# Redesigning a nanobody against a 4Fe-4S binding protein

Our target was a 4Fe-4S binding protein from Bacillota, possibly just one domain of it: MIKRKVVLRFPAAVVELPFIYTLAREFDVVANILKANINPRKEGSMVVELSAEDEKYEAAVNYLQSRGIVILPLEQQIIWVEDRCTQCGACTVICPTNALWMKRPEMTVSFCSEKCVVCEQCLKACPARAVEALYLAGE

We started from this nanobody: DVQLQESGGGLVQAGGSLRLSCAASGSWSSFLSTGWWRQAPGKEREFVARILSNGKTLLADSVKGRFTISIDSAENTLALQMNRLKPEDTAVYYCFAFRRHFYWGQGTQVTVSS

A model of the two together, with the target as the first chain:
């Protein structure tokens, strides 16, 4: 049994296809949607928790990849870079799940990747660019 | 912004070969996903091939054994080698790259005559 939180990114060409139905019916994968931004004829994104038996999980991942969907492990996609952080706390105010939070009494920022839902709001909030999304690196 | 430009399309007889190339304004190694899609007249754009982050390749069933996708790091190009072409392969071929967003080239026409 595998249970993993991932970000799915959909090219516009396939965003309207019924992936949640297909995952359940053809692959016996339970997809628990945590956040979604799905609109017709635009790129889509979805934070999901996928649960299935190991063999079925791998088959489902191969299917998604073959449809052009990008699968990004949630815990590895958002990085807080302590060396660049000025400890201003702006990100802790904007973070919807408190994955970025203010540690007391030190008054320093901390990051718990297990709580992150990859909403990307902290990327805009940090003037020092101390929070990065790895899938955006290199530009 | 990322800009992509395809080249290498053209007219070829059935059974022939073509090699498509895609140039990018940034390094191909910097993208999380890269590949090729195609669109035949009157049809939806369809997946052809991609390179996964671990270096393995995926090909659509219709092109397995005939097409090969690769990145030439020295030339910084994404390539699609197309062998044993069939009239059904006639389409506009688009390269794509993913980093934050999906970026697409303008497309190159491939026409396979019988």
């Amino acid at each position: 049994m595998i249970k993993r939180k991932v970000v799915l990114r959909f090219p516009a060409a396939v965003v309207e296809l019924p992936f949640i139905y297909t995952l359940a019916r053809e692959f016996d994968v339970v997809a628990n949607i945590l956040k979604a931004n799905i609109n017709p004829r635009k790129e889509g994104s979805m934070v999901v928790e996928l649960s299935a038996e190991d063999e079925k999980y791998e088959a489902a991942v191969n299917y998604l990849q073959s449809r052009g969907i990008v699968i990004l492990p949630l815990e590895q996609q958002i990085i807080w870079v302590e060396d660049r952080c000025t400890q201003c706390g702006a990100c802790t105010v904007i973070c919807p799940t408190n994955a970025l939070w203010m540690k007391r009494p030190e008054m320093t920022v901390s990051f718990c990747s297990e709580k992150c839902v990859v909403c990307e709001q902290c990327l805009k909030a940090c003037p020092a660019r101390a929070v990065e999304a790895l899938y955006l690196a290199g530009e | 912004d990322v800009q992509l430009q395809e080249s290498g399309g053209g007219l070829v007889q059935a059974g022939g070969s073509l090699r498509l190339s895609c140039a990018a304004s940034g390094s191909w190694s910097s993208f999380l996903s890269t590949g090729w899609w195609r669109q035949a007249p009157g049809k939806e754009r369809e997946f052809v091939a991609r390179i996964l982050s671990n270096g393995k390749t995926l090909l659509a069933d219709s092109v397995k054994g005939r097409f090969t996708i690769s990145i030439d790091s020295a030339e910084n190009t994404l390539a699609l080698q197309m062998n044993r072409l069939k009239p059904e392969d006639t389409a506009v071929y688009y390269c794509f790259a993913f980093r934050r967003h999906f970026y697409w080239g303008q497309g190159t026409q491939v026409t396979v005559s019988s």

Residues are numbered sequentially along each chain, without an antibody numbering scheme. Every structure here was modeled, and every verdict on binding is a prediction drawn from those models, not a measurement.

The site brought together the target's strand residues R9, F10, V70 and L72, loop residues P11, A13, V14 and E43, and a helix bearing Q65 and S66. From the binder's CDR3, F98 lay against R9, V70 and L72, R100 formed a backbone hydrogen bond with R9, and H101 touched E43. Binder F102 contacted R9, F10, P11, E43 and V70. In CDR2, R50, L52 and L58 gathered around target Q65, while framework W37 covered P11, A13 and V14, and F47 met S66.

A script chose the changes, and each variant was built on the running best and compared with it.

## L58Q/R100Q

L58Q/R100Q was predicted to bind far more weakly. Binder L58 had rested on target Q65, and R100 had bonded to target R9 through its backbone. With two glutamines, the binder had no reliable placement. Losing a nonpolar contact or a positive charge could have been responsible, but the pair did not tell us which.

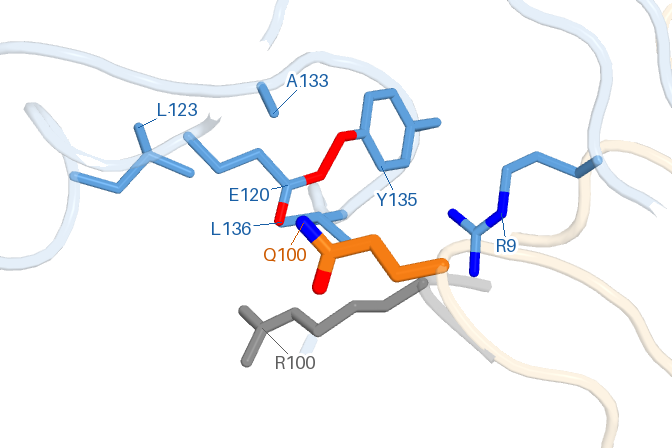
R100Q near target R9, Y135 and L136, with the old side chain gray, the new one orange and target residues blue. Each close-up shows one of several predicted models, with close polar atoms joined by dashes; the text follows the consensus of the predictions, so the two can differ.

## L32H/L52Q

L32H/L52Q ranked far worse. In the binder's CDR1, L32 had only grazed target L72, while L52 in CDR2 had leaned on target Q65. Both leucines became polar, and the model could no longer settle on a complex. Nonpolar surface may have mattered at either position.

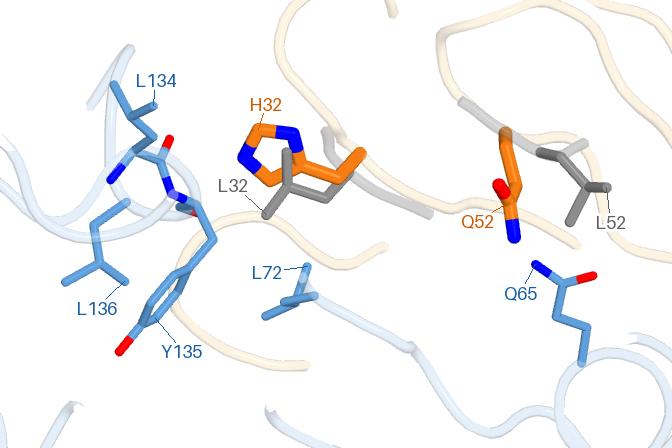
L32H and L52Q with target Q65, L72 and L134.

## R99H/R100F

R99H/R100F was expected to hurt a great deal. Binder R99 had no consistent partner at this stage, and R100 had its backbone bond to target R9. Replacing both stripped positive charge from CDR3 and left its placement uncertain. Phenylalanine can make the same backbone bond, so that contact alone did not explain the loss.

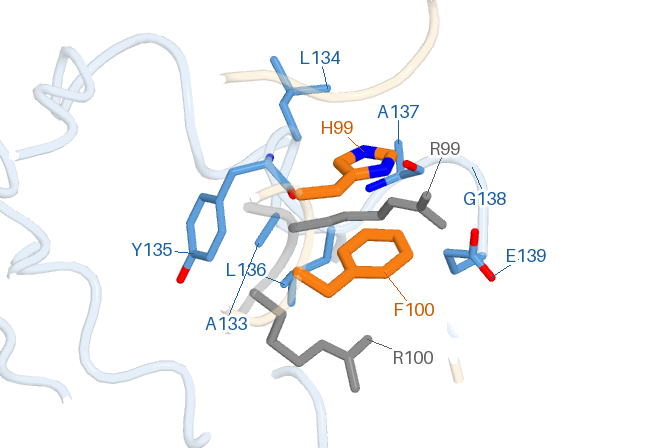
R99H and R100F beside target residues A133 to E139.

## S33A/F98M

S33A/F98M was predicted to strengthen binding greatly. Binder S33 had hardly reached target V70, but alanine packed against it. Methionine at 98 kept the phenylalanine's contacts with target R9 and V70 and gave up L72.

The surroundings adjusted too. Binder W37 and F47 gained contact with target G68, and L52 left Q65. Binder R50 traded hydrogen bonds to the backbone of target Q65 and I69 for one to the Q65 side chain. Removing a hydroxyl beside a valine and replacing a rigid ring with a flexible chain plausibly allowed a closer fit, though neither change could be credited alone. Both were carried forward in the new running best.

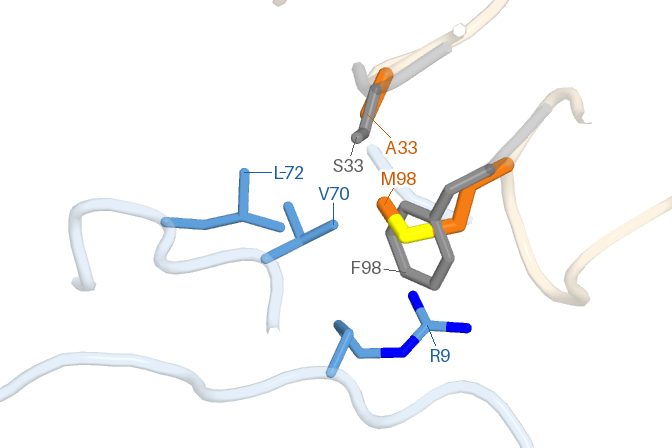
S33A and F98M against target R9, V70 and L72.

## L32I/F102D

L32I/F102D was computed to be strongly unfavorable. Binder L32 now lay against target L72, L134 and Y135, and F102 still occupied its broad patch, with a backbone hydrogen bond to target E43. The variant gave no dependable complex. A small, acidic aspartate near E43 seemed a poor substitute for the ring, although isoleucine's different branching may have contributed.

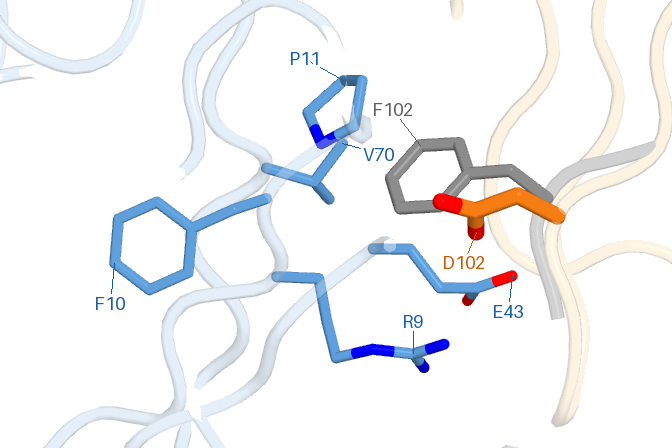
F102D among target R9, F10, P11, E43 and V70.

## H101E

H101E ranked worse. The binder's histidine had packed against target E43, whereas glutamate put one negative charge beside another, making repulsion the likely cause. Next door, binder R100 left target L136 and formed a salt bridge with E132, close to the positive R84.

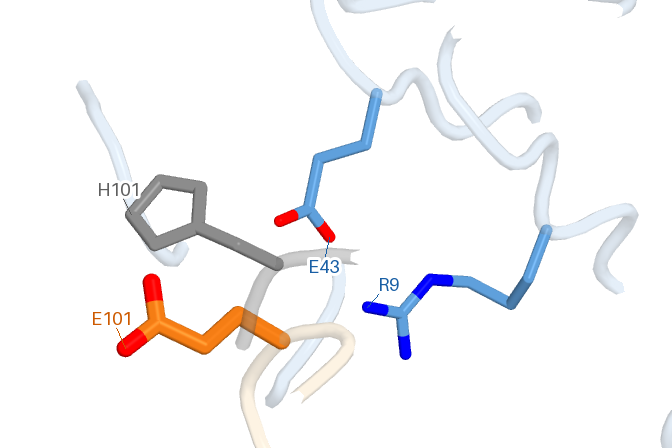
H101E with target R9 and E43.

## S30T

S30T left predicted binding essentially unchanged. Binder S30, in CDR1, had just brushed target A137, and threonine found no regular partner. At the edge of the interface, an extra methyl group apparently had little to act on, so serine stayed.

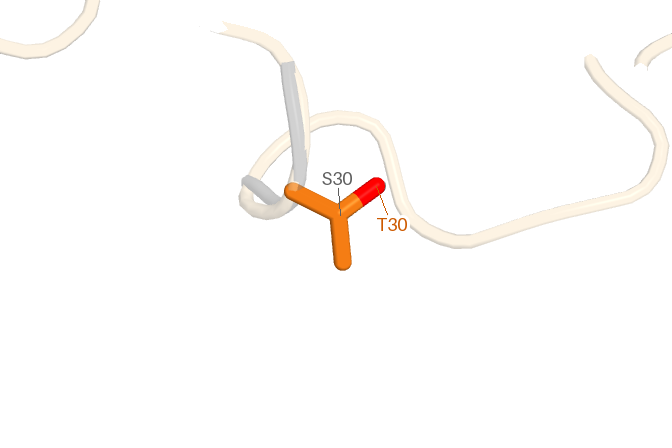
S30T, with no target residue close enough to be drawn.

## R99F

R99F was expected to help. In the running best, binder R99 had reached the target's tail, touching A137 and G138 and forming a salt bridge with E139. Phenylalanine gave those up, kept the backbone hydrogen bond to target R9, and settled against target I79. A ring on a nonpolar side chain may have been worth more than a salt bridge at the chain's end.

Binder R100 again moved from target L136 to pair with E132, near R84. That had also happened with H101E, so the move alone did not ensure a gain. R99F joined S33A/F98M in the running best.

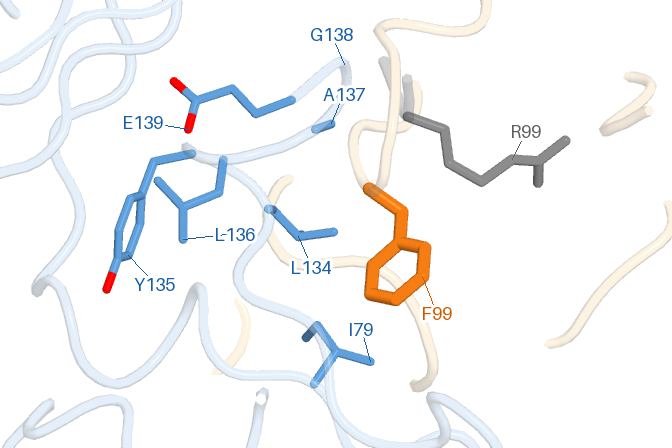
R99F with target I79 and residues L134 to E139.

## F102W

F102W ranked about the same. Tryptophan preserved the binder's contacts with target R9, F10, P11, E43 and V70, along with the backbone bond to E43. It also added a hydrogen bond to the backbone of target F10. The patch evidently had room for a larger ring, but the extra bond brought no predicted advantage, and phenylalanine was retained.

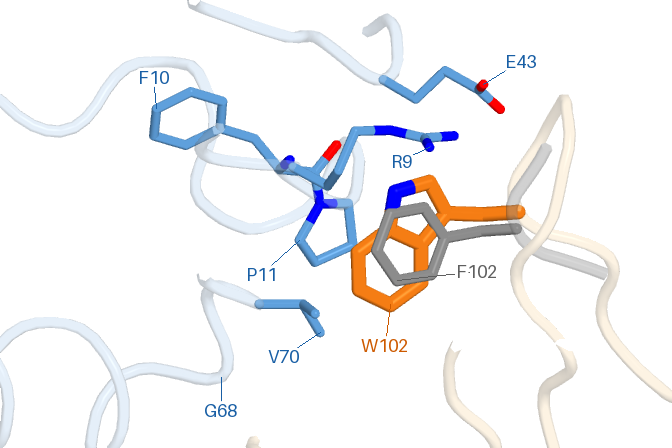
F102W surrounded by target R9, F10, P11, E43, G68 and V70.

## M98Y

M98Y was predicted to weaken binding sharply. Methionine had lain against target R9 and V70. Tyrosine hydrogen-bonded to R9 and packed on R9 and L72, but lost V70.

Although binder F47 picked up target S66, other contacts disappeared: the backbone bond from binder F99 to target R9, a hydrogen bond from H101 to E43, and the packing of framework W104 on P11. The rigid, hydroxyl-tipped ring seemed to have bought one bond at the expense of its neighbors' fit.

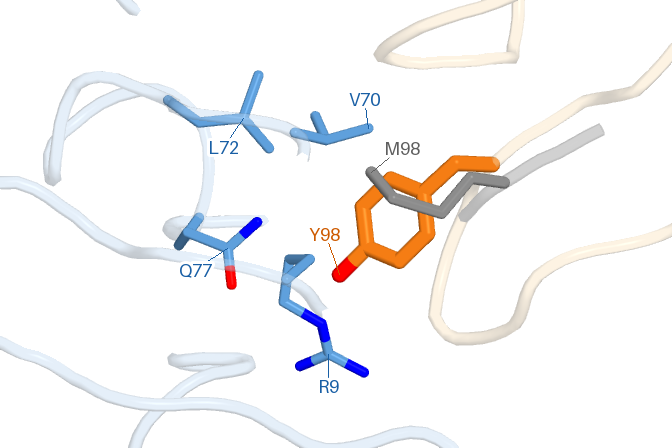
M98Y with target R9, V70, L72 and Q77.

## L32R/S53H

L32R/S53H ranked far worse. Binder L32 had packed on target L72, while S53 in CDR2 had only skimmed target Q76. With both enlarged, no convincing binding arrangement emerged. A charge against L72 could have been costly, as could crowding by the histidine.

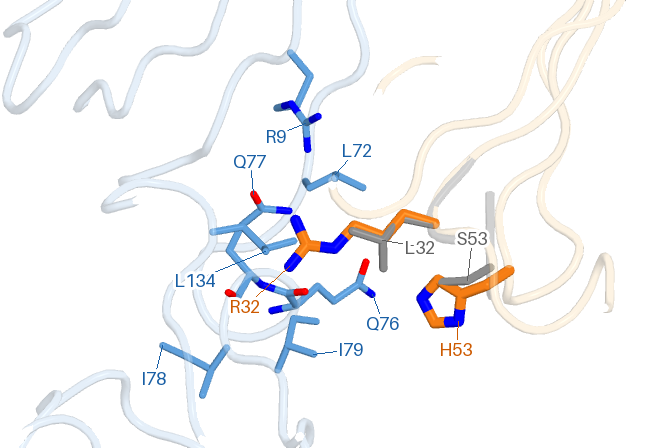
L32R and S53H near target R9, L72, Q76 and L134.

## R100Y/F102V

R100Y/F102V was predicted to bind much more weakly. Tyrosine removed the charge that had paired binder R100 with target E132, and valine offered far less surface than F102 to the patch around target P11. The binder's position became uncertain, and either loss might have been enough.

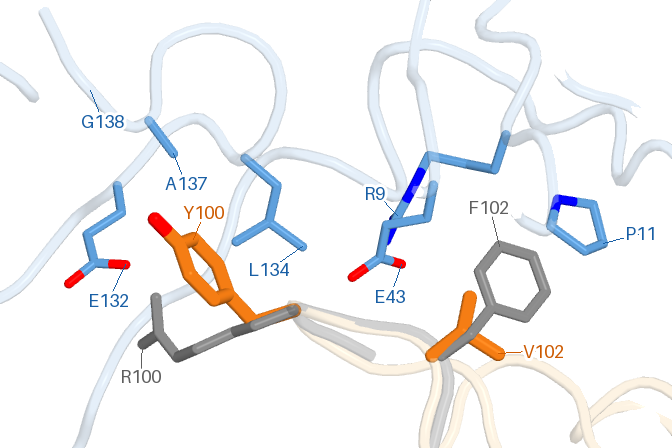
R100Y and F102V with target R9, P11, E43 and E132.

## F102Y

F102Y was computed to be highly unfavorable. It added just a hydroxyl to the binder ring that had sat among target R9, F10, P11, E43 and V70, yet no trustworthy complex remained. Since tryptophan had fitted, bulk alone was an unlikely cause. Perhaps a hydroxyl at the ring's tip had neither room nor a partner, but there were no new contacts to confirm this.

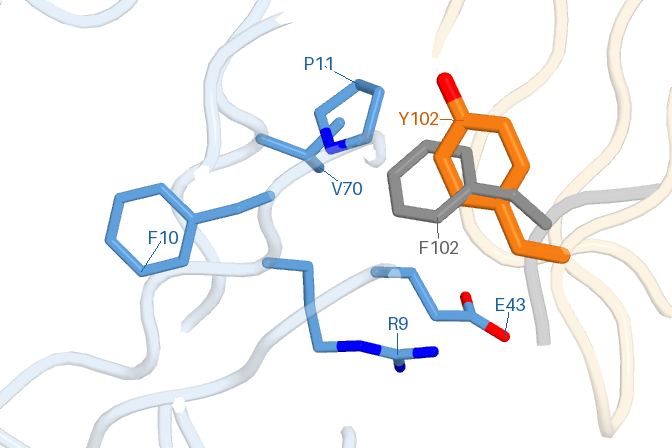
F102Y with target R9, F10, P11, E43 and V70.

## R100E

R100E was expected to hurt severely. Binder R100 had combined a backbone bond to target R9 with a salt bridge to E132, despite the nearby R84. Glutamate held no lasting contact, and the binder shifted on the target. Reversing the charge presumably turned attraction to E132 into repulsion, which the positive R84 did not offset.

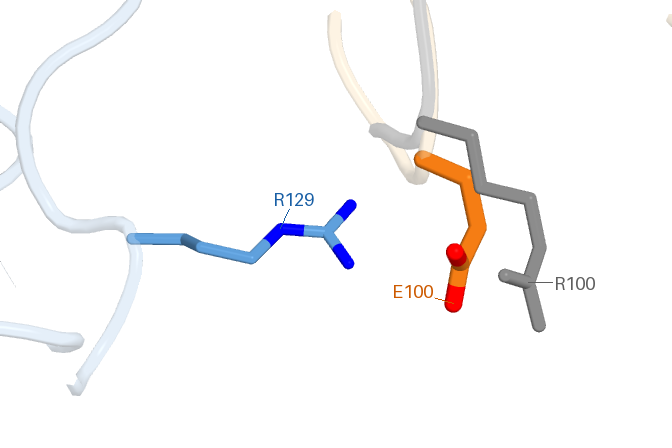
R100E with target R129.

## L58T/F102I

L58T/F102I ranked much worse, and the binder adopted a different orientation. Where L58 had packed on target Q65, threonine only grazed Q76. Isoleucine at 102 touched target L134 instead of the phenylalanine's patch. Nonpolar character without a ring may have been insufficient there, though the change at 58 clouded that reading.

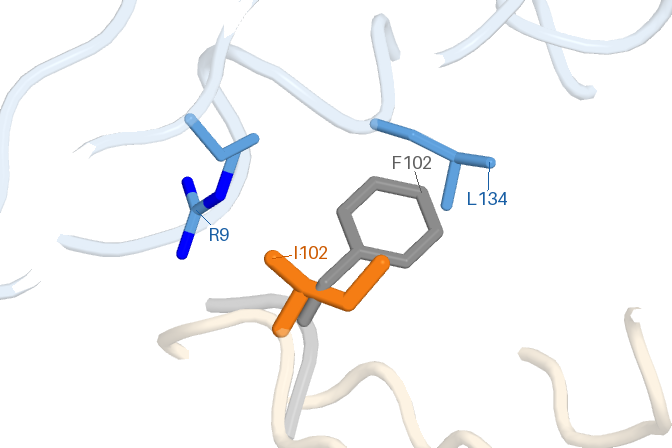
F102I with target R9 and L134.

## L52K

L52K was predicted to weaken binding drastically. Binder L52 had only lightly touched target V70 and L72, but with lysine the model found no secure placement. Such slight contacts hardly explained so large a loss. One possibility was the cost of pulling a charge away from water beside a nonpolar surface.

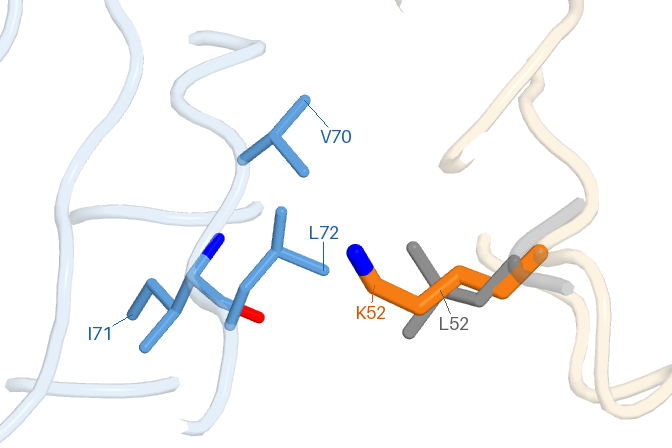
L52K beside target V70, I71 and L72.

## The final design

The best design overall carried S33A/F98M/R99F. It ranked far better than the start, with a confidently predicted interface.

Its sequence was: DVQLQESGGGLVQAGGSLRLSCAASGSWSSFLATGWWRQAPGKEREFVARILSNGKTLLADSVKGRFTISIDSAENTLALQMNRLKPEDTAVYYCFAMFRHFYWGQGTQVTVSS

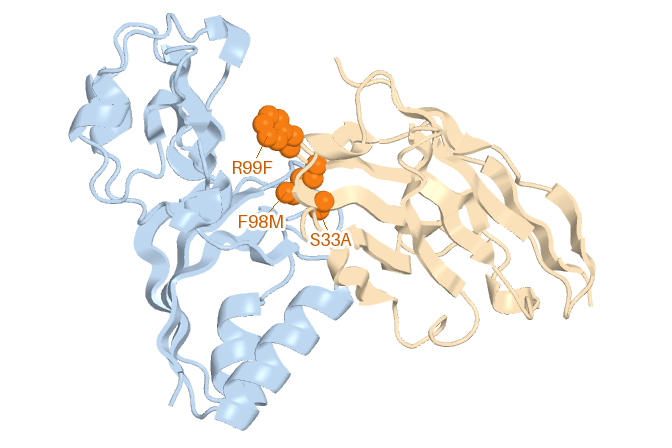
The whole final complex, with the target pale blue, the binder pale orange and the side chains that differ from the start as orange spheres.

## What the target wants from a binder

The predictions favored a binder whose CDR3 gripped target R9 through backbone hydrogen bonds from positions 99 and 100, with nonpolar packing around it. Binder position 102 suited phenylalanine or tryptophan, covering target R9, F10, P11, E43 and V70. Small alanine at 33 and flexible methionine at 98 were favored as a pair against V70, and phenylalanine at 99 suited target I79. Among the polar contacts, the models favored keeping arginine at 100 for target E132 and histidine at 101 for E43.

Around that core, binder W37, F47 and W104 covered the target's P11 loop and G68, and R50 hydrogen-bonded to Q65, although none of these was varied. Binder L32 on target L72 and L58 on Q65 seemed worth keeping, but were only changed in pairs. Position 30 tolerated serine or threonine.

The predictions argued against acidic residues at binder positions 100 and 101, tyrosine at 98 or 102, and lysine at 52. Smaller, nonaromatic residues at 102 also fared badly, though always alongside another change. Added hydrogen bonds did not in themselves improve predicted binding, so the models favored preserving the fit around target R9 and V70 first.